# Fitting a minibinder to archaeal Endonuclease V

How can a small protein grip a surface where oily side chains lie among charged and polar ones? Burying the first kind is favorable, but burying the second costs them their bonds to water. This site on archaeal Endonuclease V, formed from helices and loops, poses that problem for a 91-residue minibinder.

Target sequence: MLIIINTIMVRINIINPKRLTDQHLIAEYNEILMLIAYIKKYPLKEGEIPEEYCLGRGHMKFFKNKVGYLKGRHETISKEMRNRGFKTNKKVVTKGISKKAMNKWKPTIKDKEIIIKRITEKIMKKPEWYKYYGKKRDLKNFLKELTNND

Starting binder: QRIFTPKELKAFAHYFARYVLAGMDGDFTDEQIEQFKYLVSILKRMLKENLDELREFASLFRENYGEIPLEFLAQFAEENGENELADVLRQ

Co-folded model of the target and the binder:
Amino acid sequence: MLIIINTIMVRINIINPKRLTDQHLIAEYNEILMLIAYIKKYPLKEGEIPEEYCLGRGHMKFFKNKVGYLKGRHETISKEMRNRGFKTNKKVVTKGISKKAMNKWKPTIKDKEIIIKRITEKIMKKPEWYKYYGKKRDLKNFLKELTNND
Amino acid sequence: QRIFTPKELKAFAHYFARYVLAGMDGDFTDEQIEQFKYLVSILKRMLKENLDELREFASLFRENYGEIPLEFLAQFAEENGENELADVLRQ
Repeated sequence: MLIIINTIMVRINIINPKRLTDQHLIAEYNEILMLIAYIKKYPLKEGEIPEEYCLGRGHMKFFKNKVGYLKGRHETISKEMRNRGFKTNKKVVTKGISKKAMNKWKPTIKDKEIIIKRITEKIMKKPEWYKYYGKKRDLKNFLKELTNND
Repeated sequence: QRIFTPKELKAFAHYFARYVLAGMDGDFTDEQIEQFKYLVSILKRMLKENLDELREFASLFRENYGEIPLEFLAQFAEENGENELADVLRQ
């Protein structure tokens, strides 16, 4: 059974990469590439795109027509990773992706509130795990920054 | 005794990374937890049977995904009582 496709769980966090924990930043860097590979394997079909950003089952499908956004986001994430001293030797390659899928997109405030709530929940469940520039961060101050400003 | 050829080991590391990244970013389903545990058990065999292959796995994983995903894997091993495995993954 080919479980790779059915078990790919990617998340595009959409908020400013400077506000992400090291863990969320590095995970998204790699997961965008996995999502691009998914889009190449399962090209865009008419009518399959959910209307709104969502977590869960529709998340990957929502981005299938937004490769322009994904490429730009990966570049911004890569820059932030380099600022933090992380290795960035991978790039989004769009060869083989339909022009119809190459759209840009801009998150709404509502979209950002959804993901901020989810990230907050993850940090609260395992606060000792999350780092920022390789160091533990005061959880209270970190959550303030995550929710305060965009 | 090696479990994988070098080419197979690279493919294994990339396959394993999908689960490591998913664990870092979200919650596992019960099925994903069991698959993840199975993948860890393969590393336990390397530790016991060919330490050099385990070190090669760790080097490939670190090169392709960095220290933080590898540390997540090491912490999972440690949480499951595999302290020696975790130590080797950390160098």

All structures and binding effects here come from a prediction model, not from experiments. Each mutant is compared with the parent, the best design so far. Residues belong to the binder unless marked as the target's.

## 1. R18A + M24T

In helix 1, Arg18 rests against target Met34, and Met24 against target Gln23. What happens when both are shortened?

The mutant is far less likely to bind, by the model, which finds no reliable placement for it. Lost packing is a plausible cause, though either edit could be responsible.

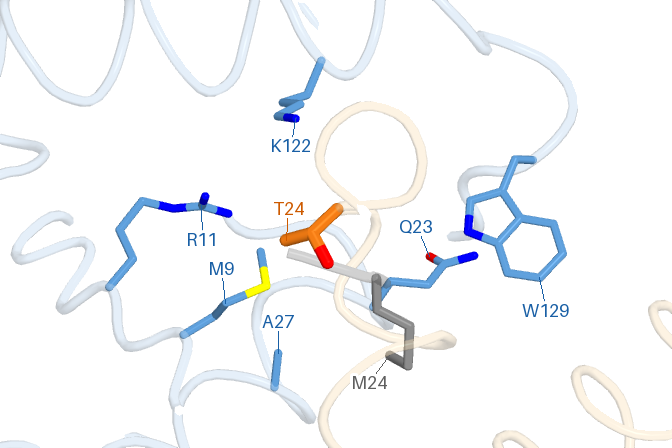
M24T near target Gln23 and Ala27, with the old side chain gray, the new one orange and target residues blue. Throughout, dashed lines are the polar contacts of just the one model drawn; the discussion ignores those that don't recur across predictions.

## 2. F28L + F72Y

Phe28, in a loop, has no stable target contact, while Phe72 in helix 4 lies against target Trp129. How do leucine and tyrosine compare?

They are predicted to strengthen binding greatly, and this mutant becomes the parent. Leu28 grazes target Met9, Tyr72 stays on target Trp129, and Met24 gains target Ala27. The binder may settle more snugly, but neither edit can be credited alone.

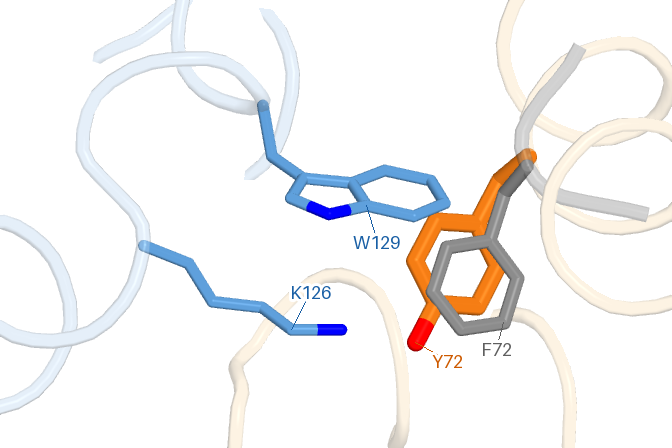
F72Y beside target Lys126 and Trp129.

## 3. M24S + G26I

Met24 touches target Gln23 and Ala27 and has a backbone hydrogen bond with target Tyr130. Loop residue Gly26 has another with target Lys122. What if bulk moves from position 24 to 26?

The pair is predicted to be very harmful, leaving no dependable pose. Serine may offer too little packing, or isoleucine may distort a turn suited to glycine.

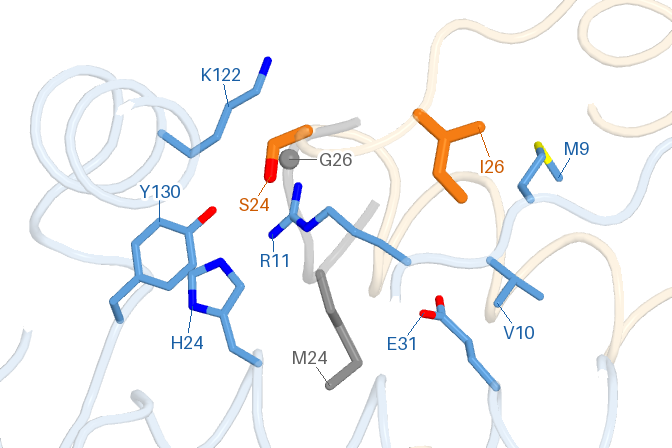
M24S + G26I laid onto the parent's pose, near target Lys122 and Tyr130.

## 4. Q32V + Y72A

Gln32 in helix 2 meets target Met9, and Tyr72 meets target Trp129. How do smaller, nonpolar residues fare?

The mutant is inferior by the score. Val32 contacts target Ile8 instead, Ala72 scarcely reaches target Trp129, and Asp25 loses its backbone hydrogen bond with target Arg11. Removing the ring probably contributes.

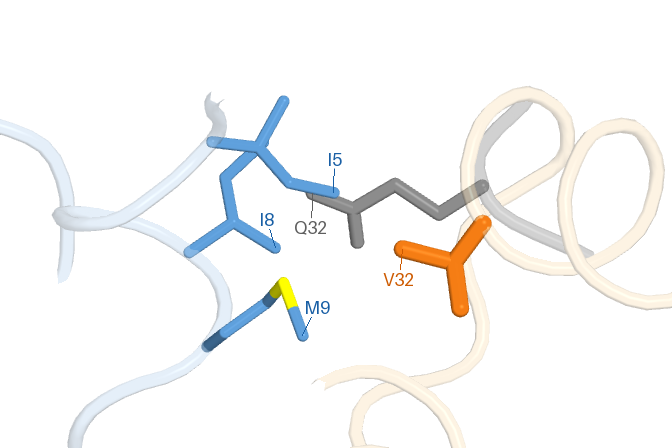
Q32V with target Ile5, Ile8 and Met9.

## 5. R18L + D25P

Arg18 hydrogen-bonds to the backbone of target Ile5 and Thr7 and touches target Met34. Asp25, also in helix 1, has backbone hydrogen bonds with target Arg11 and His24 but sits near the like charge of target Glu31. What follows from removing both binder charges?

Predicted binding weakens sharply, and no convincing complex emerges. Leucine cannot replace arginine's hydrogen bonds, and proline may disturb the helix, so both are suspects.

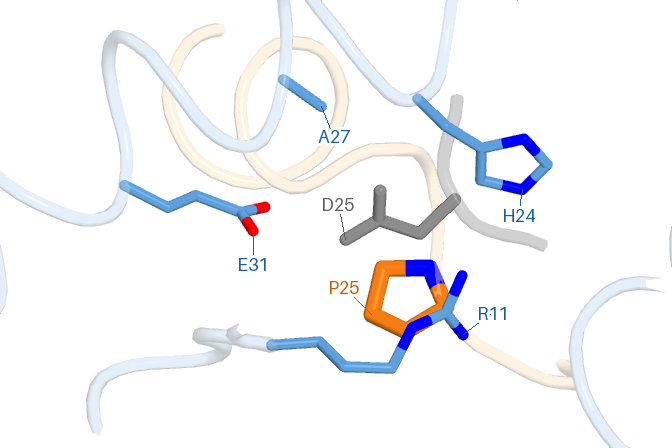
D25P laid onto the parent's pose, near target Arg11, His24 and Glu31.

## 6. D25Y + P69W

Asp25 also lies against target Ala27, and Pro69 in helix 4 against target Ile26. What do large aromatic residues do here?

By the model, binding becomes much less likely. The pose is too uncertain to assign contacts, but either ring might crowd the target's helical surface.

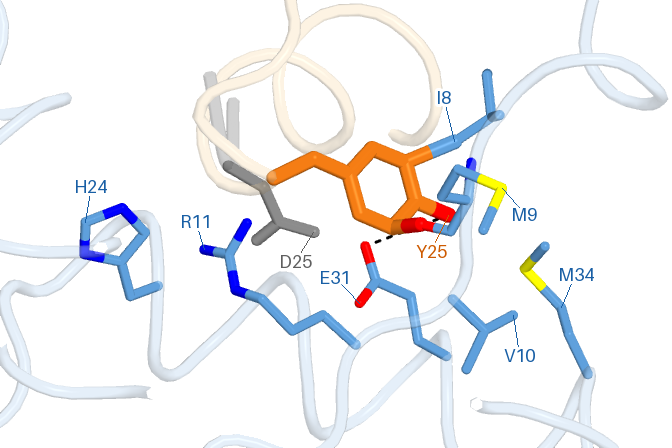
D25Y among target Met9, Arg11, His24 and Glu31.

## 7. A17I + N64K

Ala17 in helix 1 brushes target Met34, and Asn64 in helix 3 forms a backbone hydrogen bond with target Lys90. What comes of enlarging both?

The result is far inferior by the score. Ile17 finds no lasting contact, Lys64 keeps the hydrogen bond, and Tyr65 leaves target Asn30, although Asp25 gains a salt bridge to target Arg11. Repulsion between the lysines or crowding by isoleucine could be the cause.

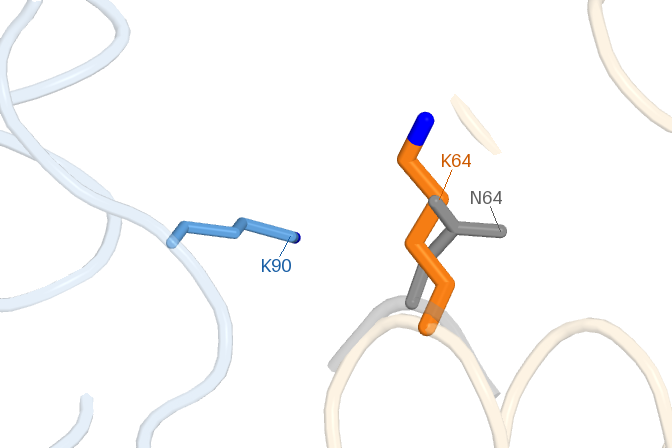
N64K beside target Lys90.

## 8. Q32E + N64Q

Gln32, on target Met9, becomes an acid, while Asn64, bonded to target Lys90, grows by one carbon. How does the design respond?

These edits are predicted to weaken binding greatly. Gln64 retains its bond and Glu32 moves to target Ile8, while Leu21 loses target Ala27 and Asp25 its bond with target Arg11. Helix 1 may be displaced, but the contacts hardly explain so large an effect.

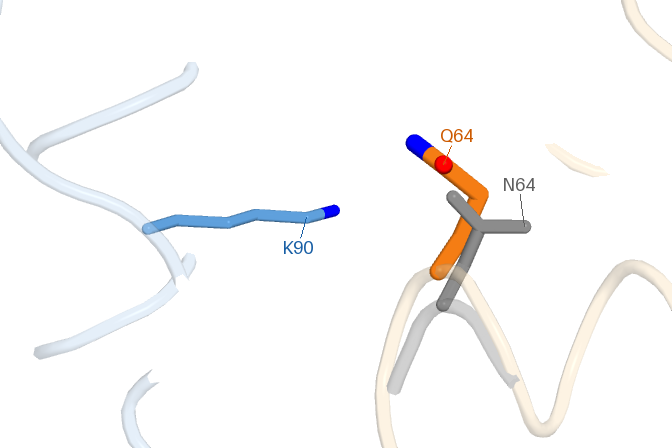
N64Q next to target Lys90.

## 9. E63Q + Y65N

In helix 3, Glu63 skims target Lys87, and Tyr65 covers target Asn30 and Met34. What is the effect of two amides?

The change is predicted to be very harmful. Gln63 has no regular partner, Asn65 only grazes target Asn30, and several helix 1 contacts rearrange. The missing ring seems the likelier cause, since Glu63 touches so little.

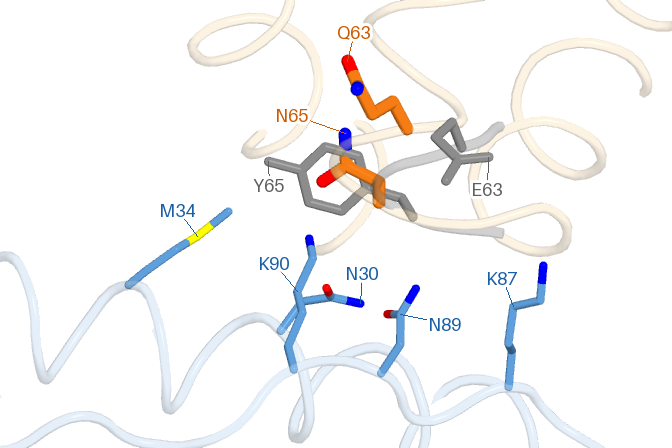
E63Q + Y65N with target Asn30, Met34 and Lys87.

## 10. L21T + P69V

Leu21 in helix 1 nestles among target Ala27, Asn30, Glu31 and Met34, while Pro69 meets target Ile26. How do threonine and valine perform?

The mutant is much less likely to bind, by the model. Thr21 hydrogen-bonds to target Glu31 but gives up target Asn30 and Met34, and Val69 only brushes target Ile26 and Asn30. The new bond apparently cannot repay the lost packing.

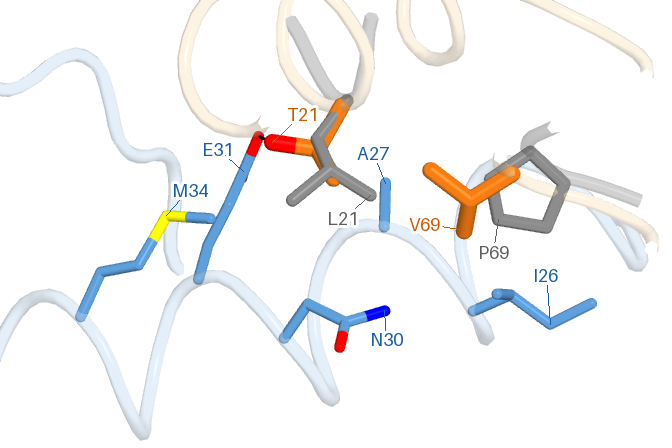
L21T + P69V facing target Ile26, Asn30, Glu31 and Met34.

## 11. R18L + M24I

Arg18 reaches the target's Ile5, Thr7 and Met34, and Met24 leans on target Gln23 and Ala27. What if both become branched hydrocarbons?

Binding is predicted to weaken. Leu18 keeps target Met34 without the hydrogen bonds, and Ile24 trades target Ala27 for Trp129. Either change could matter. Because a pose survives here with R18L, its absence in mutant 5 probably owes something to proline.

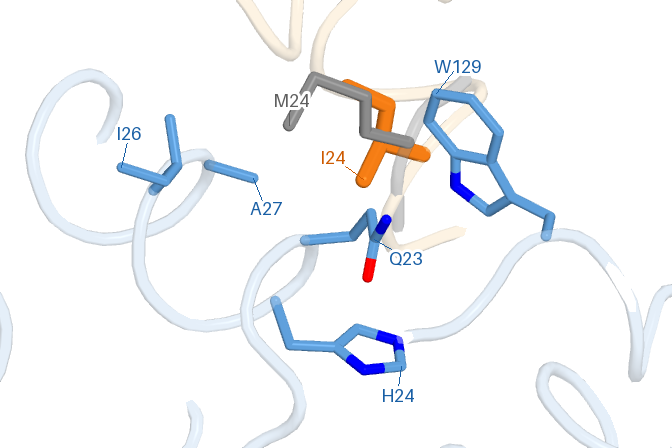
M24I near target Gln23, Ala27 and Trp129.

## 12. D25T + Y65F

Asp25 bonds with target Arg11 and His24 near target Glu31, and Tyr65 touches target Asn30 and Met34. What happens when one loses its charge and the other its hydroxyl?

This mutant is superior by the score and becomes the parent. Thr25 fits against target Gln23 and His24, and Phe65 keeps target Asn30. Met24 now lies on target Trp129, moving its backbone hydrogen bond there from target Tyr130. Relief of charge repulsion is a reasonable explanation, though neither edit is tested alone.

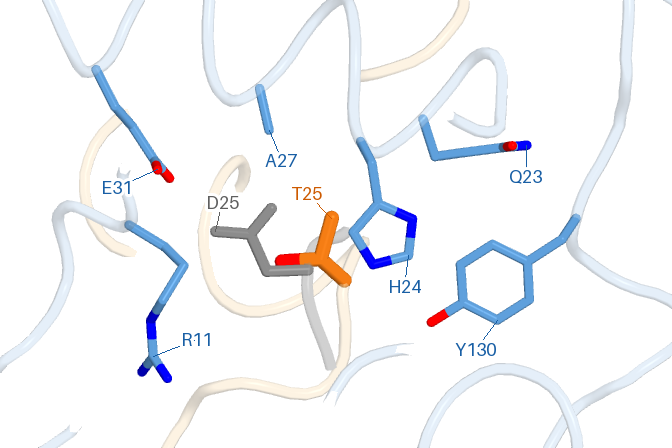
D25T among target Gln23, His24 and Glu31.

## 13. T25L + Y72A

Thr25 contacts target Gln23 and His24, and Tyr72 contacts target Trp129. What results from growing the first and trimming the second?

The model makes binding far less likely. The pose shifts, Leu25 adds target Val10 and Ala27, and Ala72 still meets target Trp129, but Tyr19 and Ala22 leave target Met9. Extra bulk or the absent ring may unseat the binder.

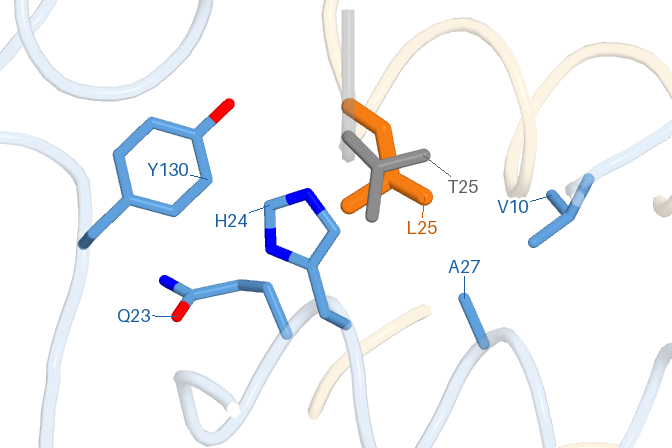
T25L with target Val10, Gln23, His24 and Ala27.

## 14. L60I + P69V

Leu60 in helix 3 has no consistent target contact, and Pro69 sits on target Ile26. Where do isoleucine and valine leave the design?

They are predicted to be harmless, with no clear gain, so the parent stays. Ile60 remains off the interface, and Val69 lightly touches target Ile26 and Asn30. Gains elsewhere, including a salt bridge from Asp27 to target Lys122, may offset lost packing at Ala22 and Met24. This points to L21T as the main liability in mutant 10.

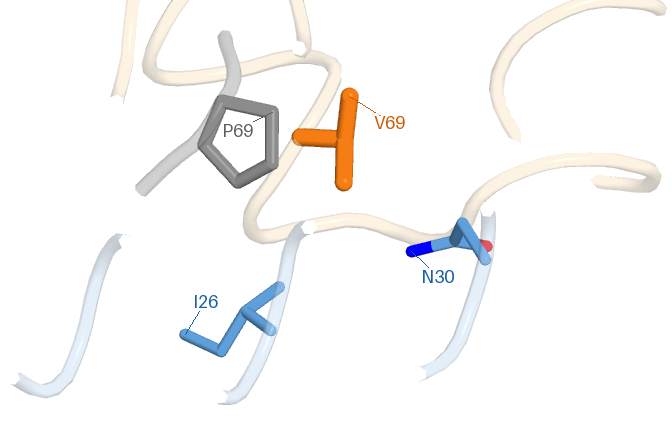
P69V beside target Ile26 and Asn30.

## 15. Y19R + Q75F

Tyr19 in helix 1 rests on target Met9, and Gln75 in helix 4 on target Trp129. What if the first loses a ring and the second gains one?

By the score, the mutant is far inferior. Arg19 merely skims target Thr7 and Met9, Phe75 keeps target Trp129, and Thr25 loses target Gln23. Poorer cover of the methionine may matter, though Q75F could contribute.

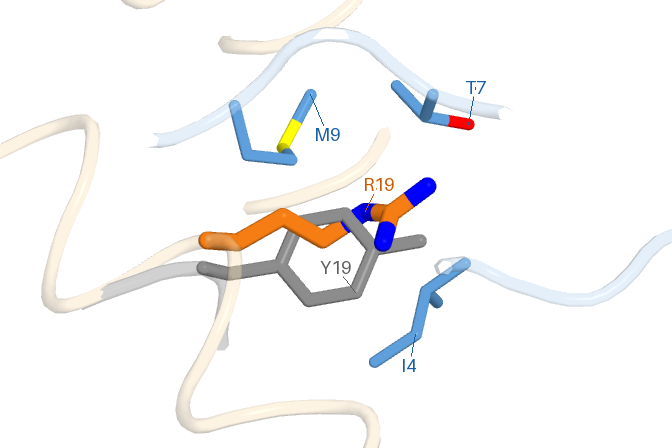
Y19R near target Ile4, Thr7 and Met9.

## 16. Y19D + A22S

Tyr19 and its helix neighbor Ala22 both touch target Met9. How do aspartate and serine compare?

The edits are predicted to be harmful. Asp19 holds no contact, and Ser22 just reaches target Met9 and Glu31. Small polar groups probably make poor partners for the oily methionine.

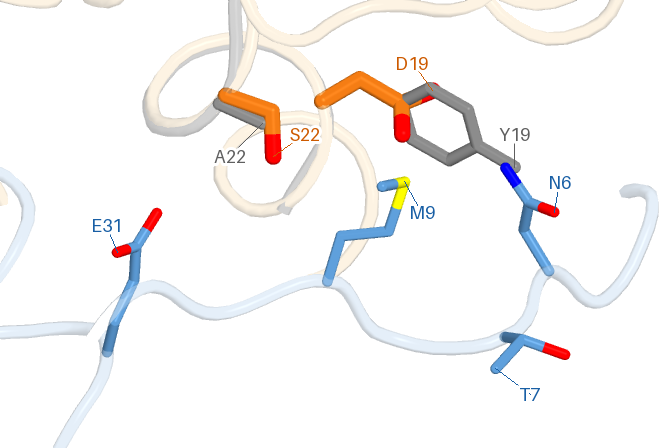
Y19D + A22S with target Thr7, Met9 and Glu31.

## 17. T25M + L28S

Thr25 adjoins target Gln23 and His24, while Leu28 grazes target Met9. What do methionine and serine bring?

They are predicted to weaken binding severely. Met25 exchanges target Gln23 for Ala27, and Ser28 has no persistent contact. Position 25 may have little room, or Leu28 may support the loop in a way its light contact does not reveal.

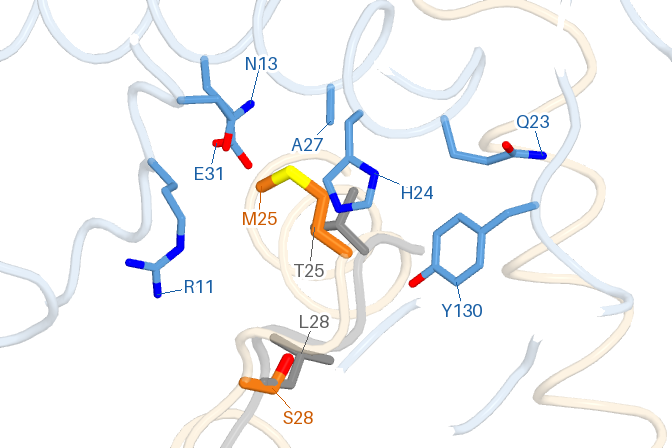
T25M + L28S near target Arg11, Gln23, His24 and Ala27.

## What the target wants

The best design is mutant 12, which carries D25T + F28L + Y65F + F72Y. It is far superior to the start by the score, and its interface is predicted with confidence.

Final binder: QRIFTPKELKAFAHYFARYVLAGMTGDLTDEQIEQFKYLVSILKRMLKENLDELREFASLFRENFGEIPLEYLAQFAEENGENELADVLRQ

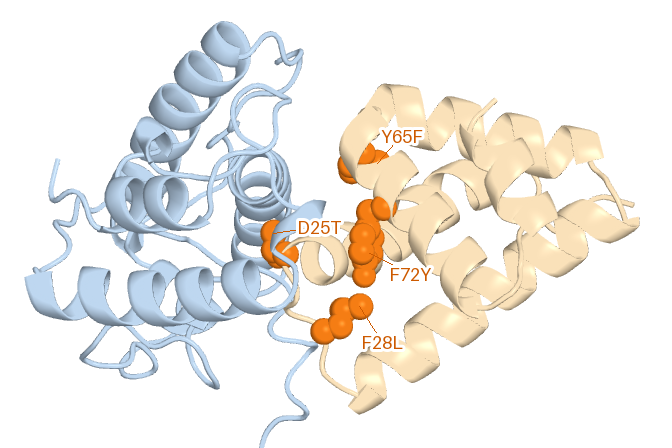
The final complex, with the target pale blue, the binder pale orange and side chains that differ from the start as orange spheres.

The predictions favor a largely nonpolar face on helix 1: leucine at 21 against target Ala27, Asn30, Glu31 and Met34, methionine at 24 reaching target Gln23 and Trp129, and Tyr19 and Ala22 over target Met9. They also favor arginine at 18 and compact, neutral threonine at 25, with Gly26 and Leu28 in the following loop.

Farther along, they favor aromatic rings at 65 and 72, against target Asn30 and Trp129 respectively. Ile68 and Pro69 cover target Ile26, with valine tolerated at 69. Modelled salt bridges join Asp27 to target Arg11 and Arg118, and Glu79 to target Lys126.

Since the edits come in pairs, advice on single positions is inferred. The predictions argue against shrinking 18, 21 or 24, putting bulk or proline at 25, placing charge at 19, replacing Gln32, lengthening Asn64, or removing the ring at 65 or 72.